Q: The target is the catalytic subunit of molybdopterin synthase from a Verrucomicrobiota bacterium, and the binder is a nanobody.

Target sequence: MCRYDVKVTAEALPAFPPAFSPTEGAVVDFFGVVREAENHAKISGLDYEAFAEMAEAELRRVSEQVAAKYPLASVTVYHRTGFVPVGEPSLFTRVTAAHRDEAFAGCRQLVELLKARVPIWKHPSYLRSPAETGENVATALEAATGNPVTHSGTKP

Starting nanobody: EVQLVESGGGLVQPGGSLRLSCAASGFTFSNARMGWFRQAPGQEREFVAAINGYEGYTDYSDSAEGRFTISRDNAKNTVYLQMNSLKPEDTGVYFCARIFEILGGKEYYVWGQGTQVTVSS

Computed backbone of the complex, before any changes:
């Protein structure tokens, strides 16, 4: 059966050294890395909001759903909460399978589903340069968020 | 379940001050990004200020920078907007918002009912 290692954590991600198996011919790693800009404005990082237990349970359910569709040998997926600086990974996934087609397809599906369903929210922390302390945070936020009245009209 | 209730609005002369409050319930407040938006009659709702949960980073619109201060009290589940040096153009309904951005990038808001701020010249 598929092996799972699923975690939502406020701590920095551990090292994920490769661990190969003679029955797992493909290993696919994906890192979600915090980039230097969001919505056309420079940021110092992202704050990730979550109820850790709820988010972890949903991340596990997503992982199991993907493994039910593709013959995966293992799924490792870790997501951080709290502040993650630019250049650091906030998400790691490792999907292993006997063959490359299911490993790639499984990894792609895992990342798509977790980004759509797992209740982890991201919030940019916009940069303020000391040399440009007059730079408008509101202008940067408008560029980063687009229309302040939301895209989909989501309701409470 | 999620509820945001604004208070502290009123009538004030130009140059005056007001402090708005937003009492929040139905979610974990301490890690949530919160904001204030405003809407003048006939205008679209516009961003005023926001505050992150974890690091507490604050963001302001051009018109608010230097005059308004957003803050939060996590023990009271309350976000505040201190408004100083008020101008007639600050007149409008001020809305508290919980701001979401899912991992995929779509942004969502939960709005309060609003509180009226009127700055009469």
């Amino acid at each position: 059966m598929c092996r799972y290692d699923v975690k939502v954590t406020a701590e920095a991600l551990p090292a994920f050294p490769p661990a190969f198996s003679p029955t797992e011919g493909a290993v696919v790693d994906f890192f979600g890395v915090v980039r230097e800009a969001e919505n056309h404005a420079k940021i110092s990082g992202l704050d990730y909001e979550a109820f850790a237990e709820m988010a972890e349970a949903e991340l596990r359910r997503v992982s199991e759903q993907v493994a039910a569709k593709y013959p995966l040998a293992s799924v490792t997926v870790y997501h951080r909460t709290g502040f993650v600086p630019v250049g650091e990974p906030s998400l790691f996934t490792r999907v292993t399978a006997a063959h490359r087609d299911e490993a790639f397809a499984g990894c792609r599906q895992l990342v798509e589903l977790l980004k759509a369903r797992v209740p982890i929210w991201k919030h940019p922390s916009y940069l303020r340069s000391p040399a440009e302390t007059g730079e408008n945070v509101a202008t940067a936020l408008e560029a980063a968020t687009g229309n302040p009245v939301t895209h989909s009209g989501t309701k409470p | 379940e999620v509820q945001l209730v604004e208070s502290g609005g009123g009538l004030v002369q130009p140059g005056g001050s007001l402090r708005l409050s937003c009492a929040a319930s139905g979610f974990t407040f301490s890690n949530a990004r919160m904001g204030w938006f405003r809407q003048a009659p006939g205008q679209e709702r516009e961003f005023v200020a926001a505050i992150n949960g974890y690091e507490g980073y604050t963001d302001y619109s051009d018109s608010a920078e230097g005059r308004f201060t957003i803050s939060r009290d996590n023990a009271k589940n309350t976000v505040y907007l201190q408004m100083n040096s008020l101008k007639p153009e600050d007149t409008g309904v001020y809305f508290c918002a919980r701001i979401f951005e899912i991992l995929g990038g779509k942004e969502y808001y939960v709005w309060g009912q609003g509180t009226q701020v009127t700055v009469s010249s």

Where do they meet?

A: Mainly along the target's strands, around Asp47 to Glu49 and Trp121 to Ser125, and at Lys115 in a helix. Numbering is sequential along each chain, not an antibody scheme. Every structure and binding outcome here is computed, and none is measured.

Q: The first trial changes the binder by N31T, N52S and E55S. In CDR1, Asn31 rests on the target's Glu49. In CDR2, Asn52 hydrogen-bonds to target Asp47, Ser125 and the Pro124 backbone, while Glu55 lies against Phe83, near Asp47. Would these changes strengthen the grip?

A: No, they weaken the predicted grip, and no reliable pose emerges. Serine may be too short to keep Asn52's hydrogen bonds, though the changes cannot be separated here. The start remains the working design.

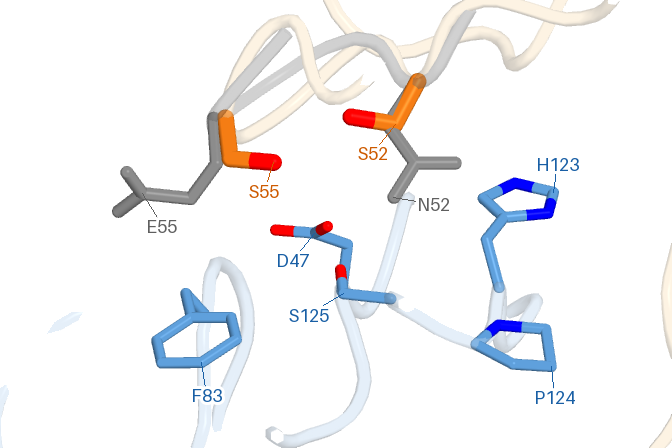
N52S and E55S on the earlier pose near target Asp47 and Ser125, with old side chains gray, new ones orange and target residues blue. Only one of the repeated predictions is pictured each time, with dashes for its possible hydrogen bonds; the description keeps to bonds found in a majority of the models.

Q: Next come Y54W, E55T and E107D. Binder Tyr54 touches target Asp47 and Gly82, Glu55 sits by Asp47 and Phe83, and Glu107 in CDR3 has no steady partner. How does binding shift, if at all?

A: It shifts downward in the prediction, with no dependable pose. Tryptophan might crowd the site, but there are no contacts to confirm that.

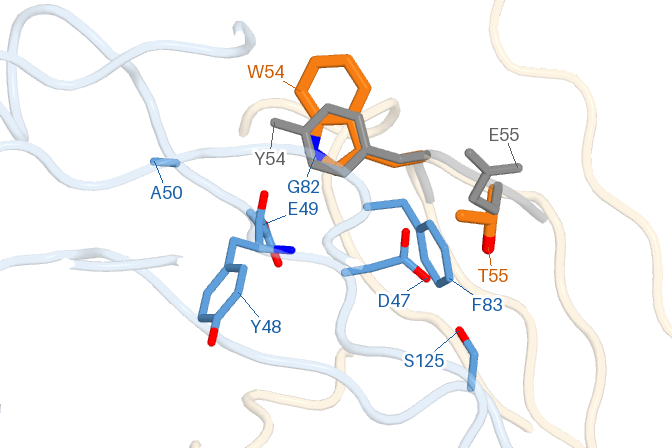
E55T and Y54W on the earlier pose, beside target Asp47, Gly82 and Phe83.

Q: Take N31S, E55S and F100R. Binder Asn31 meets target Glu49, Glu55 is close to the like-charged Asp47, and Phe100 in CDR3 lies on Trp121. Would binding suffer?

A: No, predicted binding improves greatly, and this becomes the working design. In a shifted pose, binder Ser55 hydrogen-bonds to target Asp47 and Ser125 while still touching Phe83, and the binder's backbone at 54 and 55 also bonds to Asp47. Arg100 stays on target Trp121, and Ser31 only grazes Glu49. Replacing charge repulsion with hydrogen bonds probably helps, although no change is isolated and E55S was also in the weaker first trial.

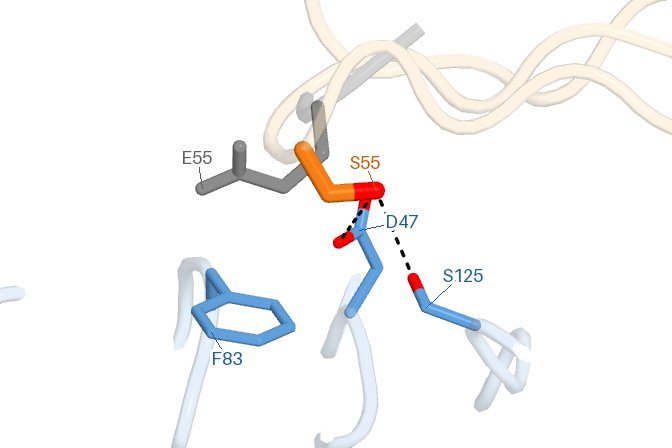
E55S with target Asp47, Phe83 and Ser125.

Q: Now A32N, R98L and E101W. Binder Ala32 grazes target Glu49, with which Arg98 forms a salt bridge. Binder Glu101, though near target Glu38, holds Lys122 through packing, a salt bridge and a backbone hydrogen bond. Is it correct that this variant outperforms the working design?

A: Incorrect; it is predicted to underperform badly, and its placement is uncertain. Giving up the CDR3 charges that pair with the target is a plausible cause.

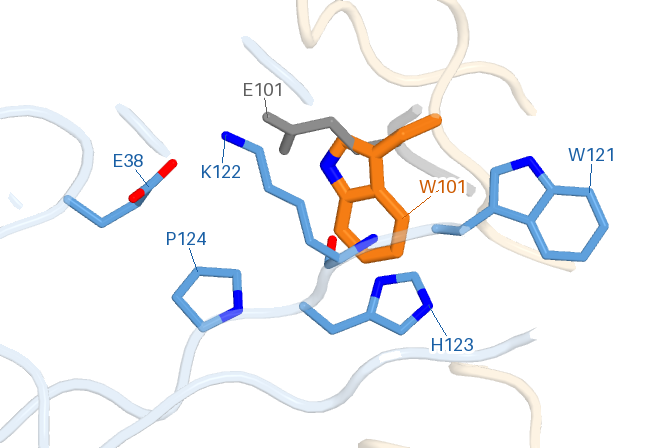
E101W on the earlier pose, near target Glu38, Trp121 and Lys122.

Q: S55L alone replaces the serine that bonds to target Asp47 and Ser125 and touches Phe83. True or false: it binds less tightly than the working design.

A: True, far less tightly, as modelled. Leucine still touches target Phe83, but the serine's hydrogen bonds vanish, the pose moves, and binder Tyr54 loses its backbone bond to Asp47. New contacts elsewhere do not compensate, which suggests that this spot needs a small polar side chain.

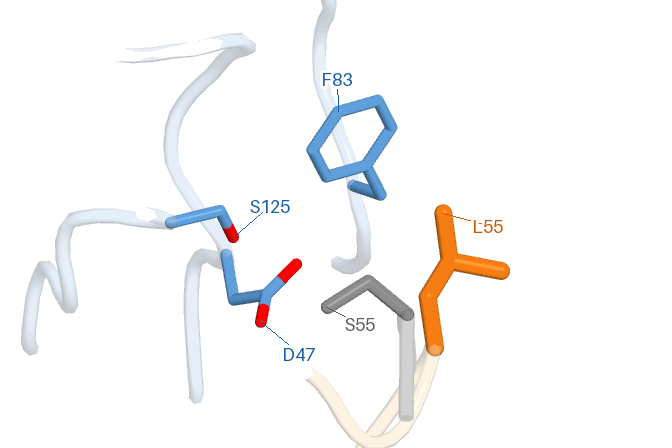
S55L with target Asp47, Phe83 and Ser125.

Q: I102G removes a CDR3 side chain that rests against target Ala116 and Trp121. Would that strengthen the grip?

A: Yes, it strengthens predicted binding, and the change joins the working design. Gly102 only brushes target Ile120, Trp121 and Lys122, but the pose adjusts: binder Tyr108 reaches Trp121, and framework Glu65 forms a salt bridge with target Arg128. Glycine may give the loop room or flexibility to settle better.

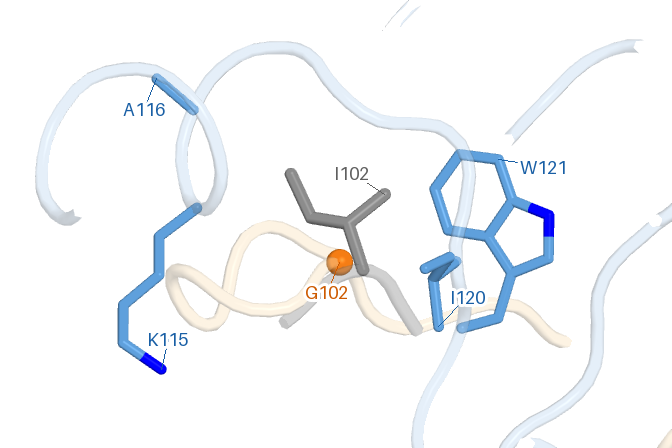
I102G with target Ala116, Ile120 and Trp121.

Q: Consider Y54F, Y57W and L103E. Binder Tyr54 covers target Asp47 to Glu49 and Gly82, Tyr57 lies on Ser125 and Tyr126, and Leu103 nestles among Tyr48, His79, Lys115 and Ile120. Which way does binding move, if at all?

A: Sharply downward, by prediction, with no trustworthy pose. Putting a charge into leucine's largely nonpolar pocket is a likely cost, though the aromatic swaps may contribute.

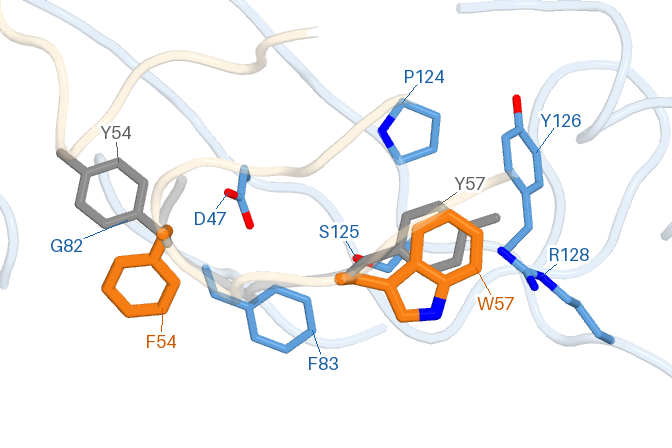
Y54F and Y57W on the earlier pose, near target Asp47, Ser125 and Tyr126.

Q: What about R100Y, L103E and Y109K? Binder Arg100 lies on target Trp121, Leu103 fills that pocket, and Tyr109 touches target Pro156. Would binding suffer?

A: Yes, predicted binding suffers heavily. In an altered pose, Tyr100 keeps target Trp121, but Glu103 finds no steady partner and Lys109 merely skims target Val149. Lost nonpolar packing at 103 and 109 may explain the drop.

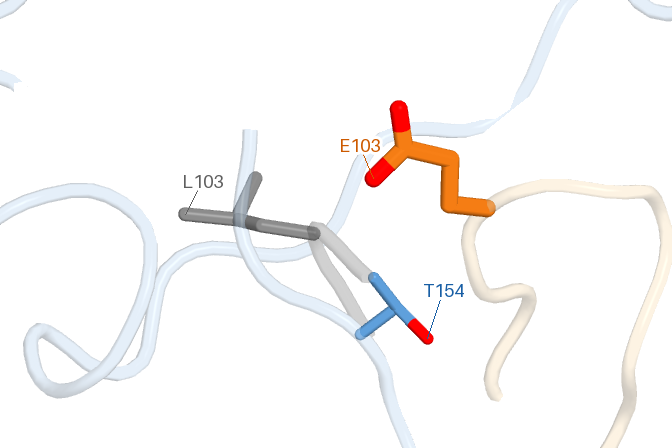
L103E near target Thr154, with the old binder laid onto the new pose.

Q: Y54P replaces the tyrosine that touches target Asp47, Tyr48, Glu49 and Gly82 and bonds to Asp47 through its backbone. Is it correct that this outperforms the working design?

A: Incorrect; its computed binding is much weaker. Proline still touches target Asp47 and Gly82, but loses Tyr48, Glu49 and the backbone bond. Binder Asn52 gains a bond to Asp47, while Glu65 loses its salt bridge. Proline has neither a backbone NH to donate nor a broad aromatic ring, and both probably matter.

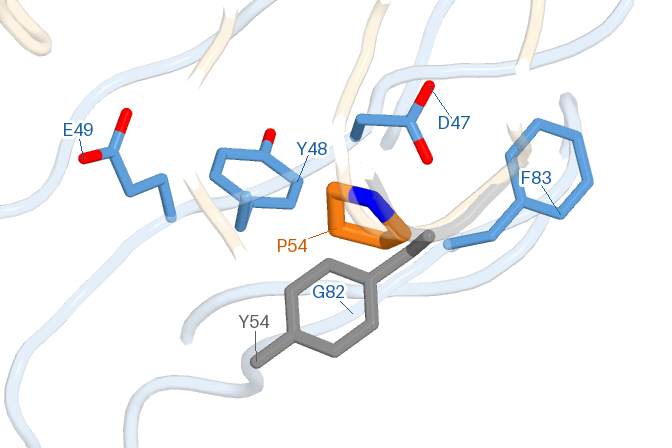
Y54P with target Asp47, Tyr48, Glu49 and Gly82.

Q: Next are E101G, G102R and G104S. Binder Glu101 pairs with target Lys122, Gly102 brushes Ile120 to Lys122, and Gly104 bonds backbone to backbone with Lys115. True or false: this variant binds less tightly.

A: True, and the predicted loss is large. The pose shifts, and Gly101 keeps the backbone bond to target Lys122 without the salt bridge. Arg102 reaches target Trp121 and the Ala116 backbone, but Ser104 loses the Lys115 bond and binder Leu103 leaves His79. Together, the changes seem to unseat the loop's tip.

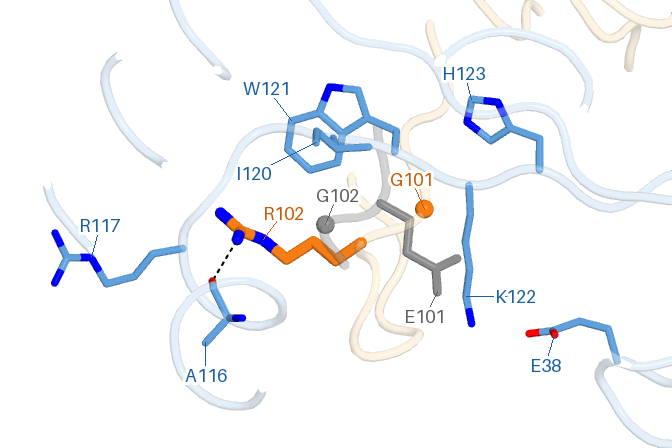
E101G and G102R with target Ala116, Trp121 and Lys122.

Q: R98L, E101Y and L103Q replace the binder's salt-bridge partners for target Glu49 and Lys122, along with the pocket leucine. Would they strengthen the grip?

A: No, the expected grip is far weaker, and no convincing pose appears. Charge pairing and nonpolar packing are probably both lost, in unknown shares.

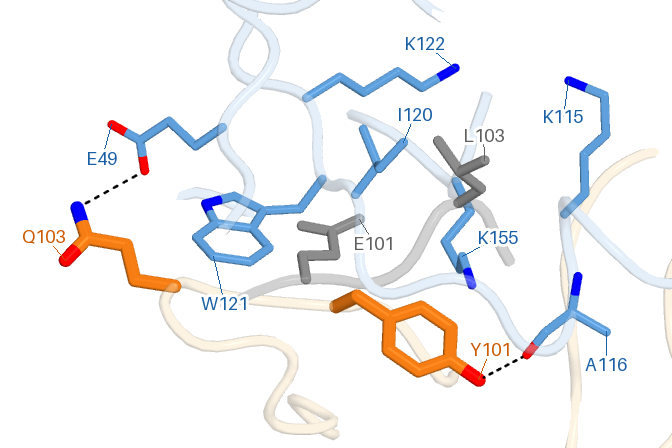
E101Y and L103Q with target Lys115, Ile120 and Lys122.

Q: Y57R changes the CDR2 tyrosine lying on target Ser125 and Tyr126. Can you tell me how binding shifts, if it does?

A: It shifts downward in the model. With the pose moved, Arg57 touches target Ser125 and Leu127 and bonds to the Tyr126 backbone, but sits close to target Arg128. That repulsion, or the missing ring, may outweigh the gains.

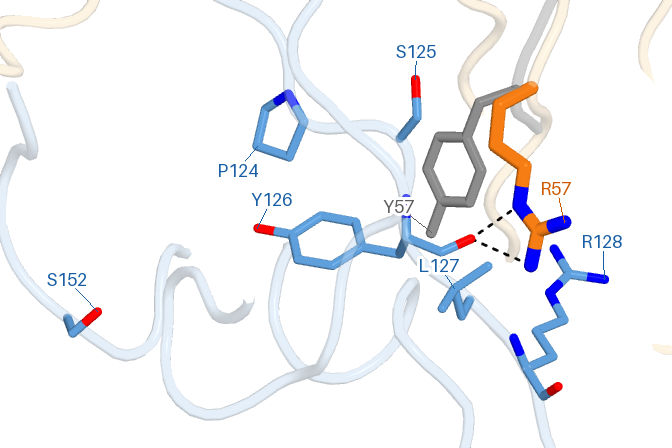
Y57R with target Ser125, Tyr126, Leu127 and Arg128.

Q: If R100H were made, replacing the arginine that lies on target Trp121, would binding suffer?

A: Yes, it is predicted to suffer. His100 still touches Trp121 in a shifted pose, so the contacts do not explain the loss.

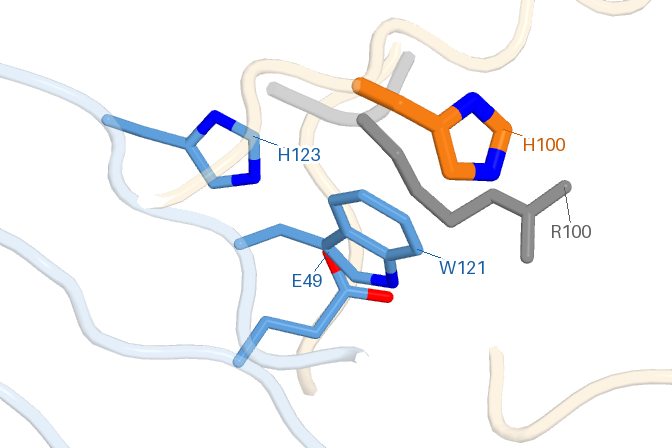
R100H with target Glu49, Trp121 and His123.

Q: Now R33N, R100G and L103I. Binder Arg33 in CDR1 leans on target His123, Arg100 on Trp121, and Leu103 occupies its pocket. Is it correct that this variant outperforms the working design?

A: Incorrect; it falls far short in the prediction and has no reliable pose. Shortening both arginines may strip packing from the target strand, and isoleucine's branching may fit the pocket poorly, but neither effect is isolated.

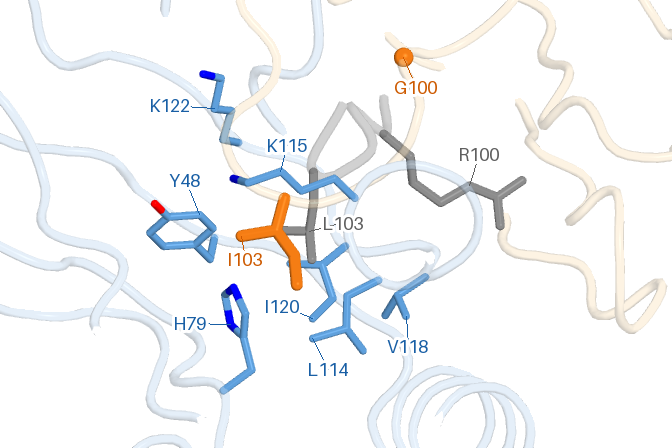
L103I and R100G with target Tyr48, His79, Lys115 and Ile120.

Q: L103W alone enlarges the residue held among target Tyr48, His79, Lys115 and Ile120. True or false: it binds less tightly.

A: True, by a wide predicted margin. Trp103 lies against target Lys115 and Lys155, away from the rest of the pocket. The pose moves, and binder Glu101 loses its backbone bond to target Lys122. Tryptophan appears too large to fit, so being nonpolar is probably not enough.

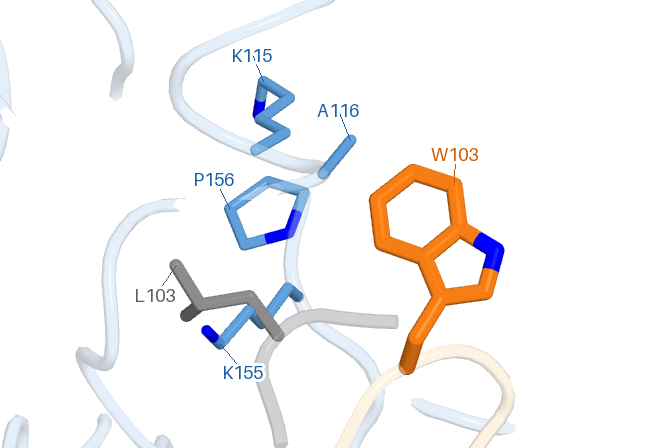
L103W near target Lys115 and Lys155, with the old binder laid onto the new pose.

Q: Take Y54E, L103Y and G104Q. Binder Tyr54 covers target Asp47 to Glu49 and Gly82, Leu103 fills the pocket, and Gly104 bonds to the target's Lys115 backbone. Would these strengthen the grip?

A: No, they weaken the modelled grip. In a shifted pose, Glu54 keeps its backbone bond to target Asp47 but loses Tyr48 and Glu49. Tyr103 hydrogen-bonds to target His79 and touches Lys115 and Lys122, while Gln104 loses the Lys115 bond. The new hydrogen bond seems too little to repay those losses.

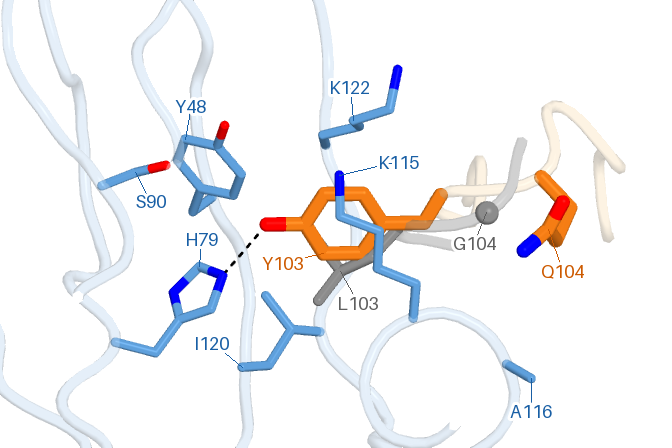
L103Y and G104Q with target His79, Lys115, Ala116 and Lys122.

Q: Consider E101R, G102R and G104S. Binder Glu101 pairs with target Lys122 near Glu38, Gly102 makes only light contact around Trp121, and Gly104 bonds to Lys115. How does binding shift, if at all?

A: Predicted binding shifts downward. The pose changes, and Arg101 forms a salt bridge with target Glu38 and bonds to Asn39, but now faces the like-charged Lys122. Arg102 reaches target Trp121 and the backbone of Arg117 and Val118. Meanwhile Ser104 loses the Lys115 bond, binder Leu103 leaves His79, and binder Tyr108 leaves Trp121. The earlier trial with G102R and G104S disturbs the loop tip similarly, which hints that this pair is involved.

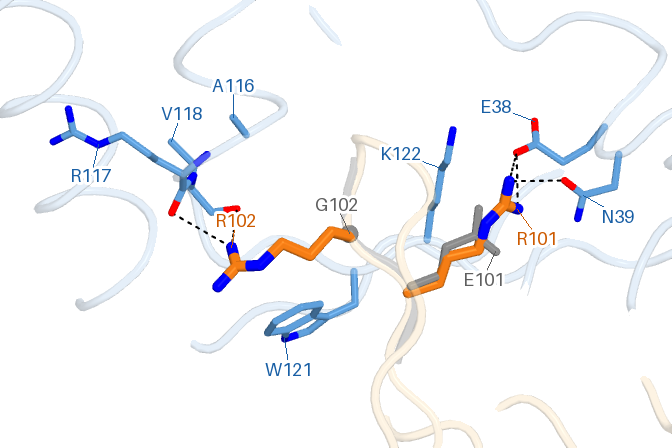
E101R and G102R with target Glu38, Asn39, Trp121 and Lys122.

Q: Which design is best overall?

A: The one carrying N31S, E55S, F100R and I102G, which is predicted to bind far better than the start.

Its sequence: EVQLVESGGGLVQPGGSLRLSCAASGFTFSSARMGWFRQAPGQEREFVAAINGYSGYTDYSDSAEGRFTISRDNAKNTVYLQMNSLKPEDTGVYFCARIREGLGGKEYYVWGQGTQVTVSS

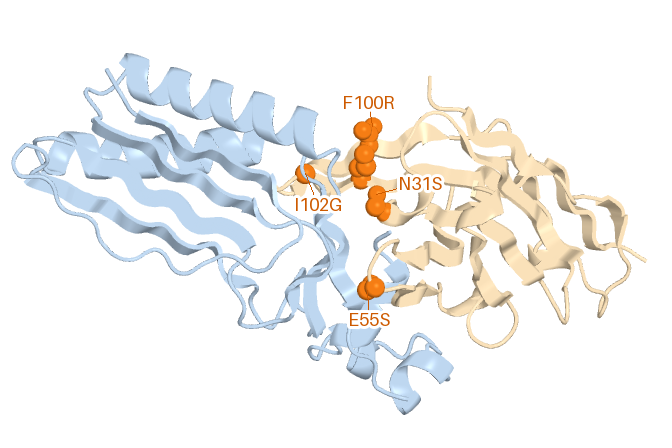
The final complex, with the target pale blue, the binder pale orange and side chains that differ from the start as orange spheres.

Q: What does this target want from a binder?

A: In CDR2, the predictions favor hydrogen-bond donors around target Asp47: a small polar serine at 55 and a free backbone NH at 54. They also favor tyrosines at 54 and 57, lying against the target's strands.

In CDR3, they favor a medium-sized nonpolar leucine at 103 for the pocket of target Tyr48, His79, Lys115 and Ile120. Glycine is preferred over isoleucine at 102, and arginine over histidine at 100, against target Trp121. Binder Gly104 and the salt bridges from Arg98 and Glu101 to target Glu49 and Lys122 look worth keeping, though that evidence comes only from combined changes.

The predictions disfavor leucine at 55, proline at 54, arginine at 57 and tryptophan at 103, and less certainly an acid at 55 or a polar side chain at 103. Extra contacts elsewhere do not appear to make up for losing the hydrogen bonds to target Asp47 or the fit of binder Leu103.